# A minibinder on the strand-and-loop surface of YedQ

The binder covered a patch of YedQ, a putative diguanylate cyclase from Vibrionaceae, where hydrophobic strand residues lay beside a helix and were bordered by loops bearing arginines and a tyrosine. All structures and binding effects described here were inferred by computation, not observed.

Target sequence: MHVLFIDLDGFKAVNDQFGHQVGDELLKVVAERLKSSVSRRDFVSRLSGDEFLIALYGNAPVDKIASRLLRKLSDEIVINNYKPRVSASIGVRYWAAKDASSLAQVIEQADKAMYDAKANGKNRYSLAENLAALMEEV

Starting binder, 65 residues: SAYDEAYELLFEATDFPNDRELSLIIIAIMKLLDSIDDGNGNDEEAITEAVELLKEFLKLKEEEQ

Co-folded model of the target and the binder:
């Protein structure tokens, strides 16, 4: 299973330029695109503001899915004749069956990977280190 | 079975995507189901307890409305 932490690049600028009503509608469009880009067994949640969490069930091809998410979120969005533009920075944490990490630890590690994606130029994903899997091999 | 009940509750619960606490519980149950499907985790008692916790949480959320 994989946990994805997603932050929208440029969302503050959308609110500043077009107002919070346009920003709120943008978030609804983003949520719909995220849900349409994953399977029925996967889960999409908005944690706060422009932050989303995705749980990918099973042995999902995360590199393919993350790349599709990035493309779908950069596609044109039209709200009230405005065309606000965002992209995503995504942190990915693999959460194996034998991984003893808590959900809170997994989310924190996915969040740190998301910040690495931002630091490396945004509009991309980064993989978190899976420390629990490494410790089980010892 | 506990597995069938967990699947039904998971699908029902995914209709509440904007509740942070519920989202965290859903993801925890997904982890347990994923572990069983992979054959790496097989603790039917733990799944039963997680399902009971989710039922109690869903019941409390309905009473708050």
């Amino acid at each position: 299973m994989h946990v994805l932490f997603i932050d929208l690049d440029g969302f503050k600028a959308v609110n500043d330029q077009f107002g919070h009503q346009v920003g709120d509608e943008l978030l609804k469009v983003v949520a719909e695109r995220l849900k349409s880009s994953v399977s029925r067994r996967d889960f999409v949640s908005r944690l706060s503001g422009d932050e989303f969490l995705i749980a990918l069930y099973g042995n999902a091809p995360v590199d393919k899915i993350a790349s599709r998410l990035l493309r779908k979120l950069s596609d044109e969005i039209v709200i009230n004749n405005y065309k606000p533009r965002v992209s995503a920075s995504i942190g990915v944490r693999y959460w194996a069956a034998k991984d003893a990490s808590s959900l809170a630890q997994v989310i924190e590690q996915a969040d740190k990977a998301m910040y690495d994606a931002k630091a490396n130029g945004k509009n991309r994903y980064s993989l978190a280190e899976n420390l629990a899997a490494l410790m089980e091999e010892v | 079975s506990a597995y069938d009940e967990a699947y039904e509750l998971l699908f029902e619960a995914t209709d509440f995507p904007n509740d942070r606490e519920l989202s965290l519980i859903i993801i925890a149950i997904m982890k347990l189901l994923d572990s069983i499907d992979d054959g790496n985790g097989n603790d039917e008692e733990a799944i039963t307890e997680a399902v009971e916790l989710l039922k109690e949480f869903l019941k409390l959320k309905e009473e708050e409305q």

The binder's second helix lay across target F43, L53, A55 and L103, while its first helix met target R40 and R41. A script chose the mutations, each made in the binder, and every candidate was built from and compared with the running best.

## The rim at target R41 and Y57

The first candidate combined P to E at position 17, I to M at 26, D to S at 34 and D to F at 37. P17 had hydrogen-bonded through its backbone to target S45, and I26 had rested on target F43. D34 had bonded to the backbone of target M1 and G58, and D37 to target R41 and Y57. The set was predicted to diminish binding. No reliable pose emerged, perhaps because several polar anchors went at once.

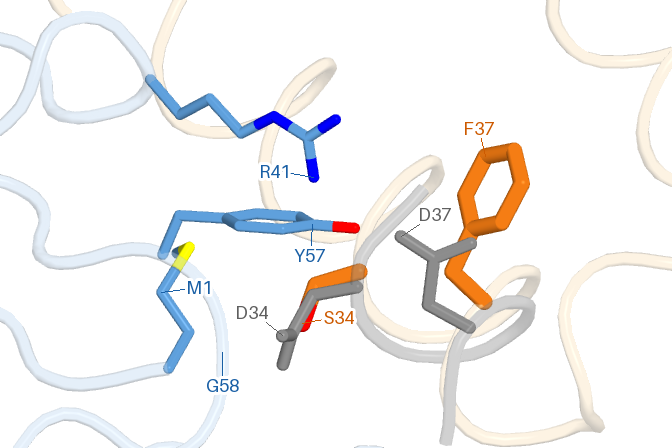
D to S at 34 and D to F at 37 near target M1, R41, Y57 and G58, with old side chains gray, new ones orange and target residues blue. Throughout, dashed lines are the polar contacts of just the one model drawn; a bond that most other predictions lack is treated as absent in the text.

Y to W at position 7 replaced a ring that lay against target R41 and hydrogen-bonded to target Y57. This was predicted to boost binding greatly, and it became the running best. W7 packed against both residues, and binder F11 also reached R41. The broader ring probably covered the arginine and tyrosine well enough to outweigh the lost hydrogen bond.

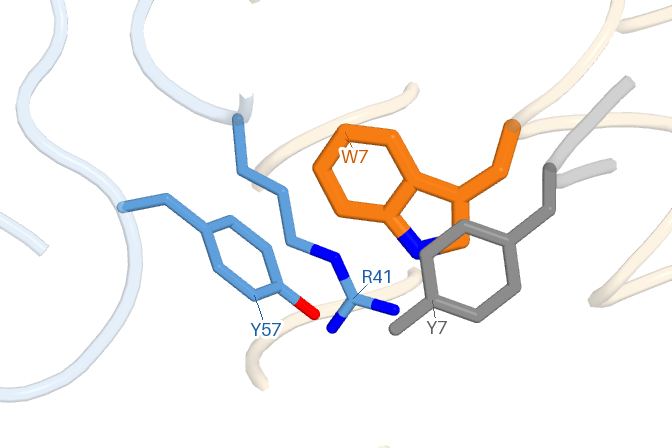
Y to W at 7 beside target R41 and Y57.

Y to G at position 3 removed a side chain that only grazed target R41 and Y57. Binding was predicted to diminish. G3 made no lasting contact, and glycine may also have loosened the first helix.

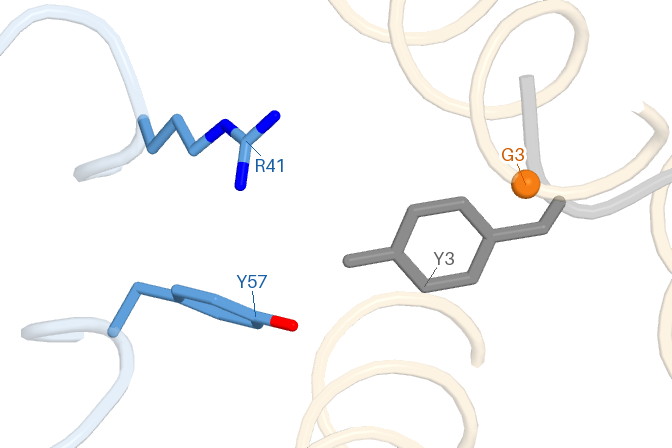
Y to G at 3 near target R41 and Y57.

## The second helix and its surroundings

The next candidate joined L to M at position 24, I to V at 26, K to Y at 31 and F to K at 57. L24 had touched target L103, I26 target F43, and F57 nothing on the target. K31 had lain against target M1 and W95 and bonded to the backbone of target A96 and A97. Together the mutations were predicted to boost binding, and all were carried forward. M24 extended to target A104 and I107, V26 still met F43, and Y31 kept the hydrogen bonds while adding packing on A96 and A97. Binder D15, F16 and N18 gained contacts too. Fuller coverage plausibly helped, though no mutation could be credited alone.

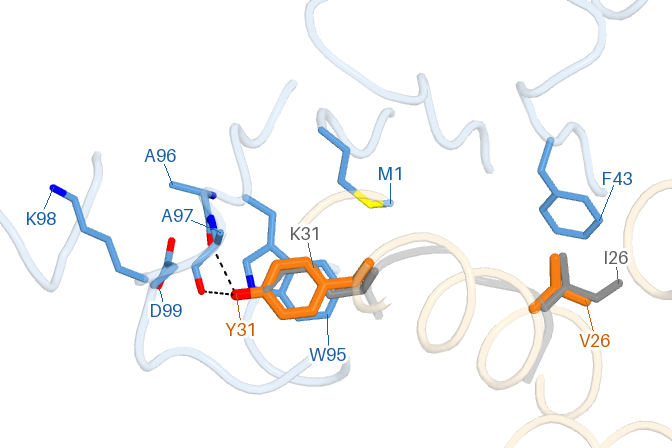
K to Y at 31 and I to V at 26 with target M1, F43, W95, A96 and A97.

D to E at position 15, F to M at 16, P to E at 17 and Y to L at 31 came together. The old residues had, respectively, paired with target K35, packed against target F43, brushed target R46 and engaged the target's W95 to A97 stretch. The predicted effect was greatly diminished binding. Positions 15 to 17 lost contact, and L31, lacking a hydroxyl, made no hydrogen bonds. Either loss could have contributed.

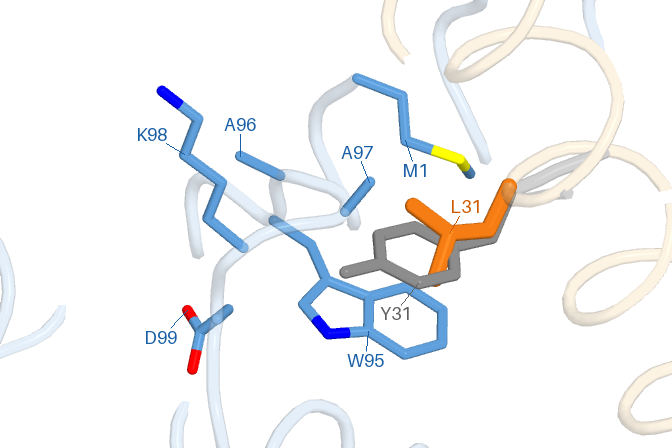
Y to L at 31 beside target M1, W95, A96 and A97.

E to D at position 8 shortened a residue with no persistent target contact. Predicted binding was essentially unchanged. D8 also stayed clear of the target and kept the same charge.

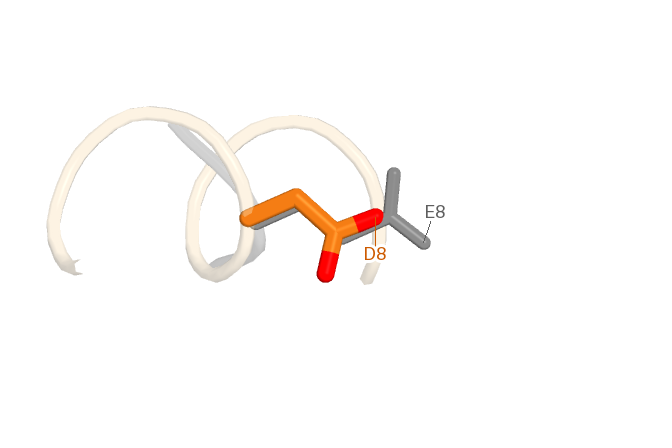
E to D at 8, with no target residue close enough to draw.

Y to W at position 3 accompanied L to F at 33. Y3 had skimmed target R41 and Y57, while L33 had packed against Y57 and bonded to it through the backbone. The pair was predicted to diminish binding sharply. W3 grazed Y57 and F33 kept leucine's contacts, but binder D15, F16 and N18 lost theirs. The larger rings may have shifted the binder.

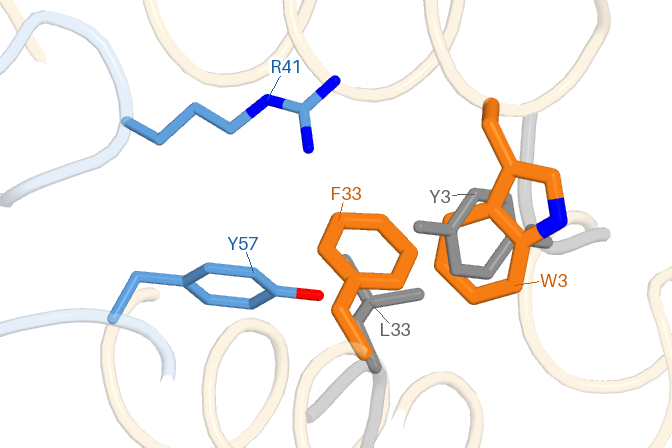
L to F at 33 and Y to W at 3 near target R41 and Y57.

Another candidate carried F to D at position 11, T to S at 14, E to S at 21 and S to K at 35. F11 had covered target R40 and R41, S35 had brushed target A97, and the others had no steady contact. Binding was predicted to stay about level. D11 formed a salt bridge with R40 and binder K35 packed against A97, possibly offsetting the lost ring.

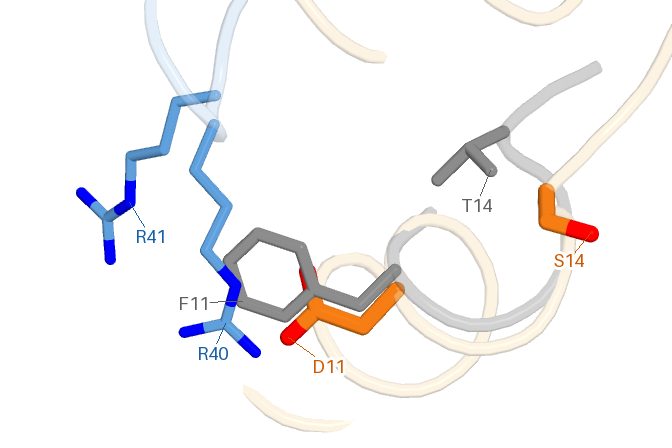
F to D at 11 and T to S at 14 near target R40 and R41.

W to T at position 7 and I to V at 27 trimmed residues that had contacted target R41 and Y57, and target F43, L53, A55 and L103, respectively. These mutations were predicted to diminish binding. T7 only brushed R41, and V27 no longer reached L53 or A55. Both side chains were probably too short.

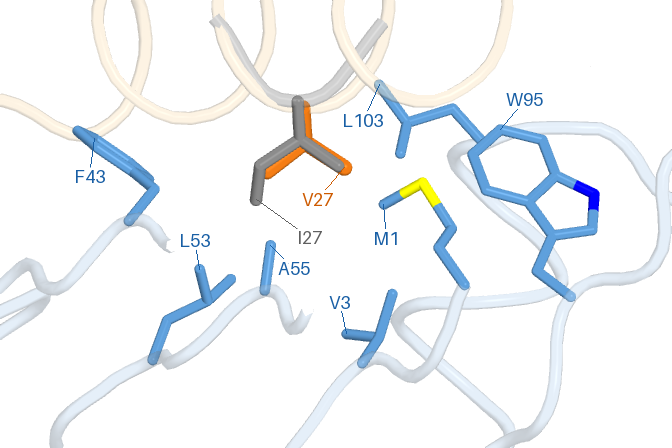
I to V at 27 among target F43, L53, A55 and L103.

A to P at position 46 altered a third-helix residue away from the target. Here the prediction was diminished binding. P46 made no contact either, but binder D37 stopped packing against target Y57. Proline lacks the backbone NH that a helix needs and may have distorted the scaffold.

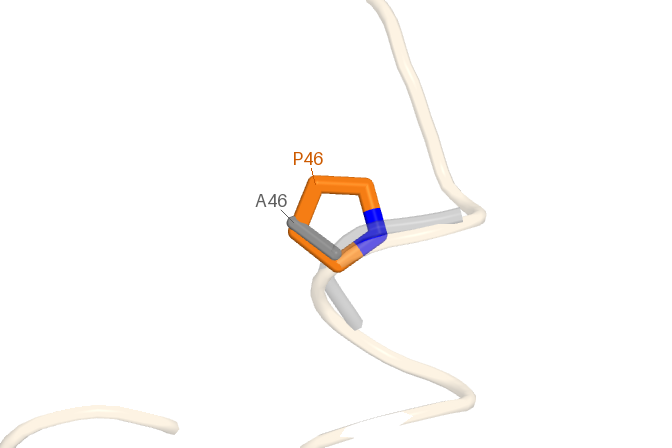
A to P at 46, with no target residue within drawing range.

## The binder's loop and the central patch

D to E at position 15, F to H at 16, N to W at 18 and Y to F at 31 were tried together. D15 had paired with target K35, F16 had met target F43, N18 had bonded to the backbone of target R46, and Y31 to that of target A96 and A97. The combination was predicted to diminish binding. W18 found target A31, R46 and F52, but E15 and H16 lost contact. F31 packed like tyrosine without its hydrogen bonds, hinting that the hydroxyl mattered.

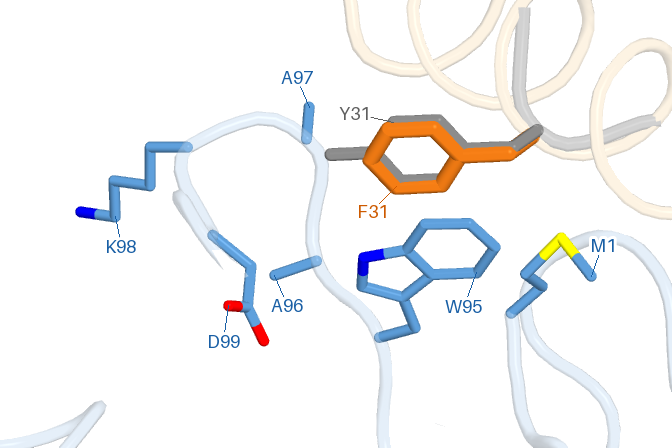
Y to F at 31 beside target M1, W95, A96 and A97.

I to S at position 27 changed only the residue seated among target F43, L53, A55 and L103. It was predicted to diminish binding severely. S27 made only glancing contacts, probably leaving a cavity and a hydroxyl in nonpolar surroundings.

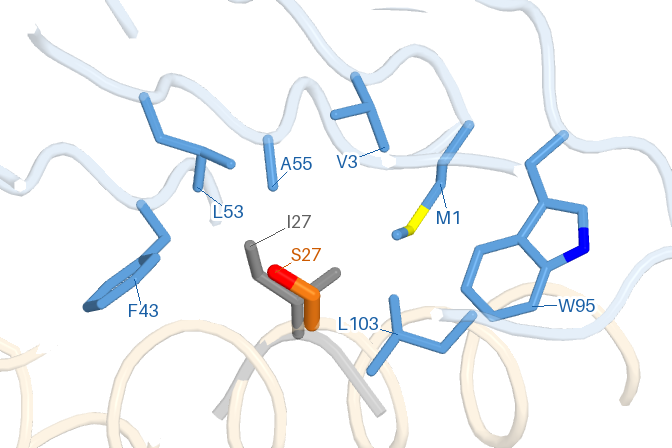
I to S at 27 among target F43, L53, A55 and L103.

P to G at position 17, where proline had brushed target R46, came with I to D at 27 in that same hydrophobic patch. Predicted binding was again greatly diminished. No dependable pose was found. Burying a charge there was probably costly, though glycine may also have loosened the loop.

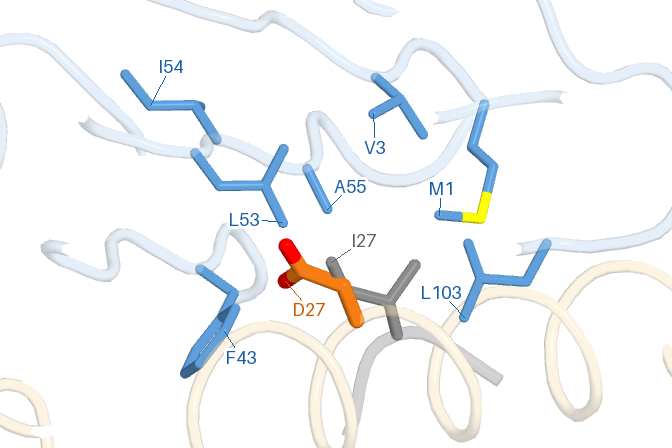
I to D at 27, laid onto the earlier design's pose, among target F43, L53, A55 and L103.

A further candidate combined W to K at position 7, F to Y at 16, D to E at 19 and A to Y at 28. W7 had covered target R41 and Y57, and F16 target F43, while D19 and A28 had grazed target R46 and L103, respectively. The changes were predicted to diminish binding. K7, Y16 and E19 made no lasting contact, Y28 added little, and binder F11 left the target's arginines. Lysine was probably a poor partner for the positively charged R41.

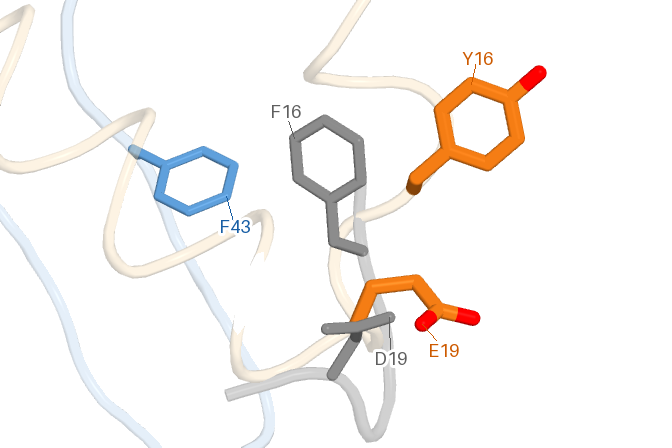
F to Y at 16 and D to E at 19 near target F43.

F to L at position 16 replaced the ring lying against target F43. No appreciable change in binding was predicted. L16 settled against target V44 and S45, suggesting that the loop had more than one workable arrangement.

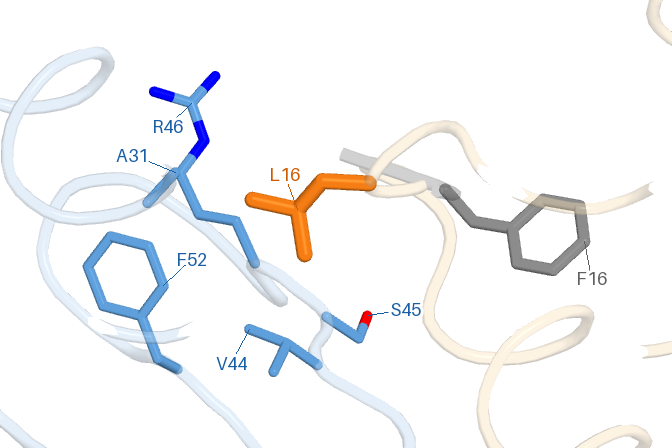
F to L at 16, with the old binder laid onto the new pose, near target V44, S45 and R46.

## The flank at target Y57 and the third helix

L to A at position 33 shortened the residue that packed against target Y57 and bonded to it through the backbone. This alone was predicted to diminish binding greatly. A33 kept both contacts, although binder D37 lost its packing on Y57. The contacts did little to explain so large an effect; leucine may have supported the local fold.

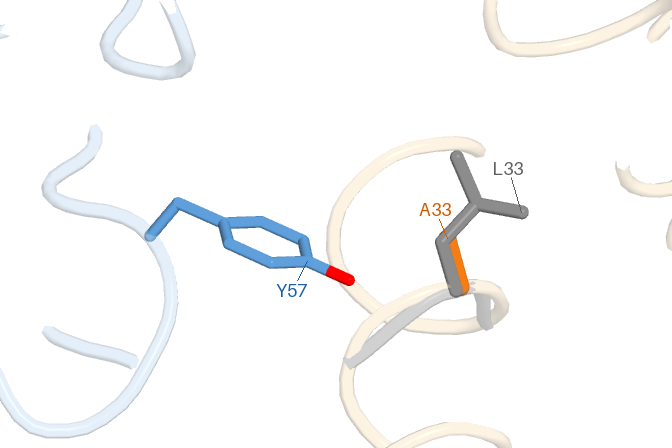
L to A at 33 beside target Y57.

F to E at position 11, N to K at 18, L to Q at 33 and D to T at 37 replaced residues touching target R40 and R41 (F11), R46 (N18) and Y57 (L33 and D37). The set was predicted to diminish binding steeply. E11 lost contact, K18 merely brushed R46, Q33 lost the backbone bond, and binder W7 left Y57. Loosening around that tyrosine was a plausible cause.

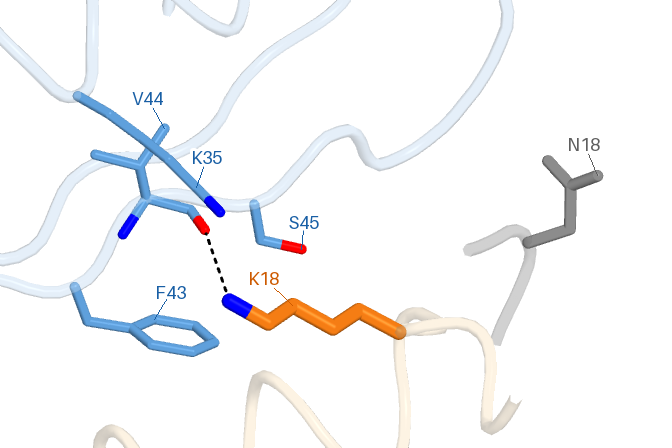
N to K at 18, with the old binder laid onto the new pose, near target K35, F43, V44 and S45.

F to L at position 11, which had covered target R40 and R41, was paired with L to F at 33, beside target Y57. Greatly diminished binding was predicted. L11 reached only R40, while F33 kept its contacts. Every substitution at 33 had accompanied a large predicted loss, suggesting that leucine's particular shape mattered.

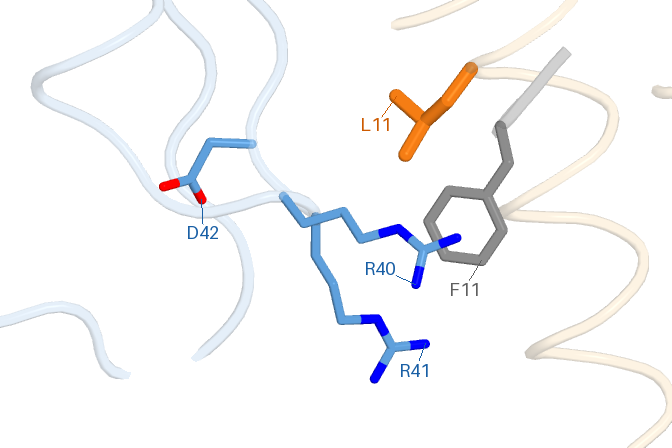
F to L at 11 near target R40, R41 and D42.

L to K at position 53 and E to K at 62 changed third-helix residues with no steady target contact. They were predicted to boost binding, giving a new running best. Neither lysine engaged the target. Binder T14 regained target F43 and P17 bonded to target S45 and R46, displacing the contacts of binder D15, F16 and N18. The effect was presumably indirect, and the contacts did not establish its cause.

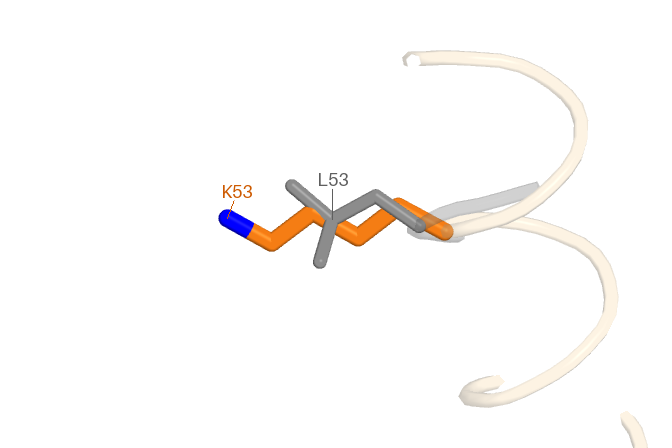
L to K at 53, with no target residue near enough to draw.

## The whole interface

That candidate was the best overall, with a confidently modelled interface and a large predicted boost in binding over the start. It carried W7, M24, V26, Y31, K53, K57 and K62.

Final binder: SAYDEAWELLFEATDFPNDRELSMIVIAIMYLLDSIDDGNGNDEEAITEAVEKLKEKLKLKKEEQ

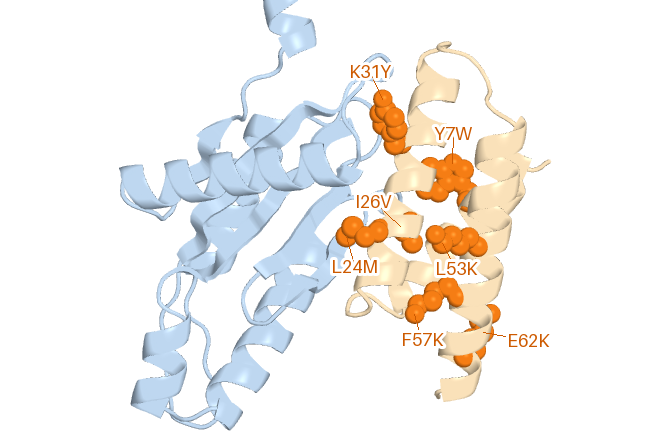
The final complex, with the target pale blue, the binder pale orange and side chains differing from the start as orange spheres.

The predictions favored a full-sized hydrophobic side chain, isoleucine, at binder position 27 in the target's central patch, flanked by M24, V26 and the never-mutated M30. At the rim they favored tryptophan at 7 against target R41 and Y57, and leucine at 33, with aspartates retained at 34 and 37 for hydrogen bonding. Tyrosine at 31 offered both packing and bonds to the backbone of target A96, A97 and D99, although it was never tested alone. Positions 8 and 16 tolerated conservative changes. The predictions argued against small polar or charged residues at 27, replacing leucine at 33, and putting glycine or proline into the helices at 3 and 46, respectively.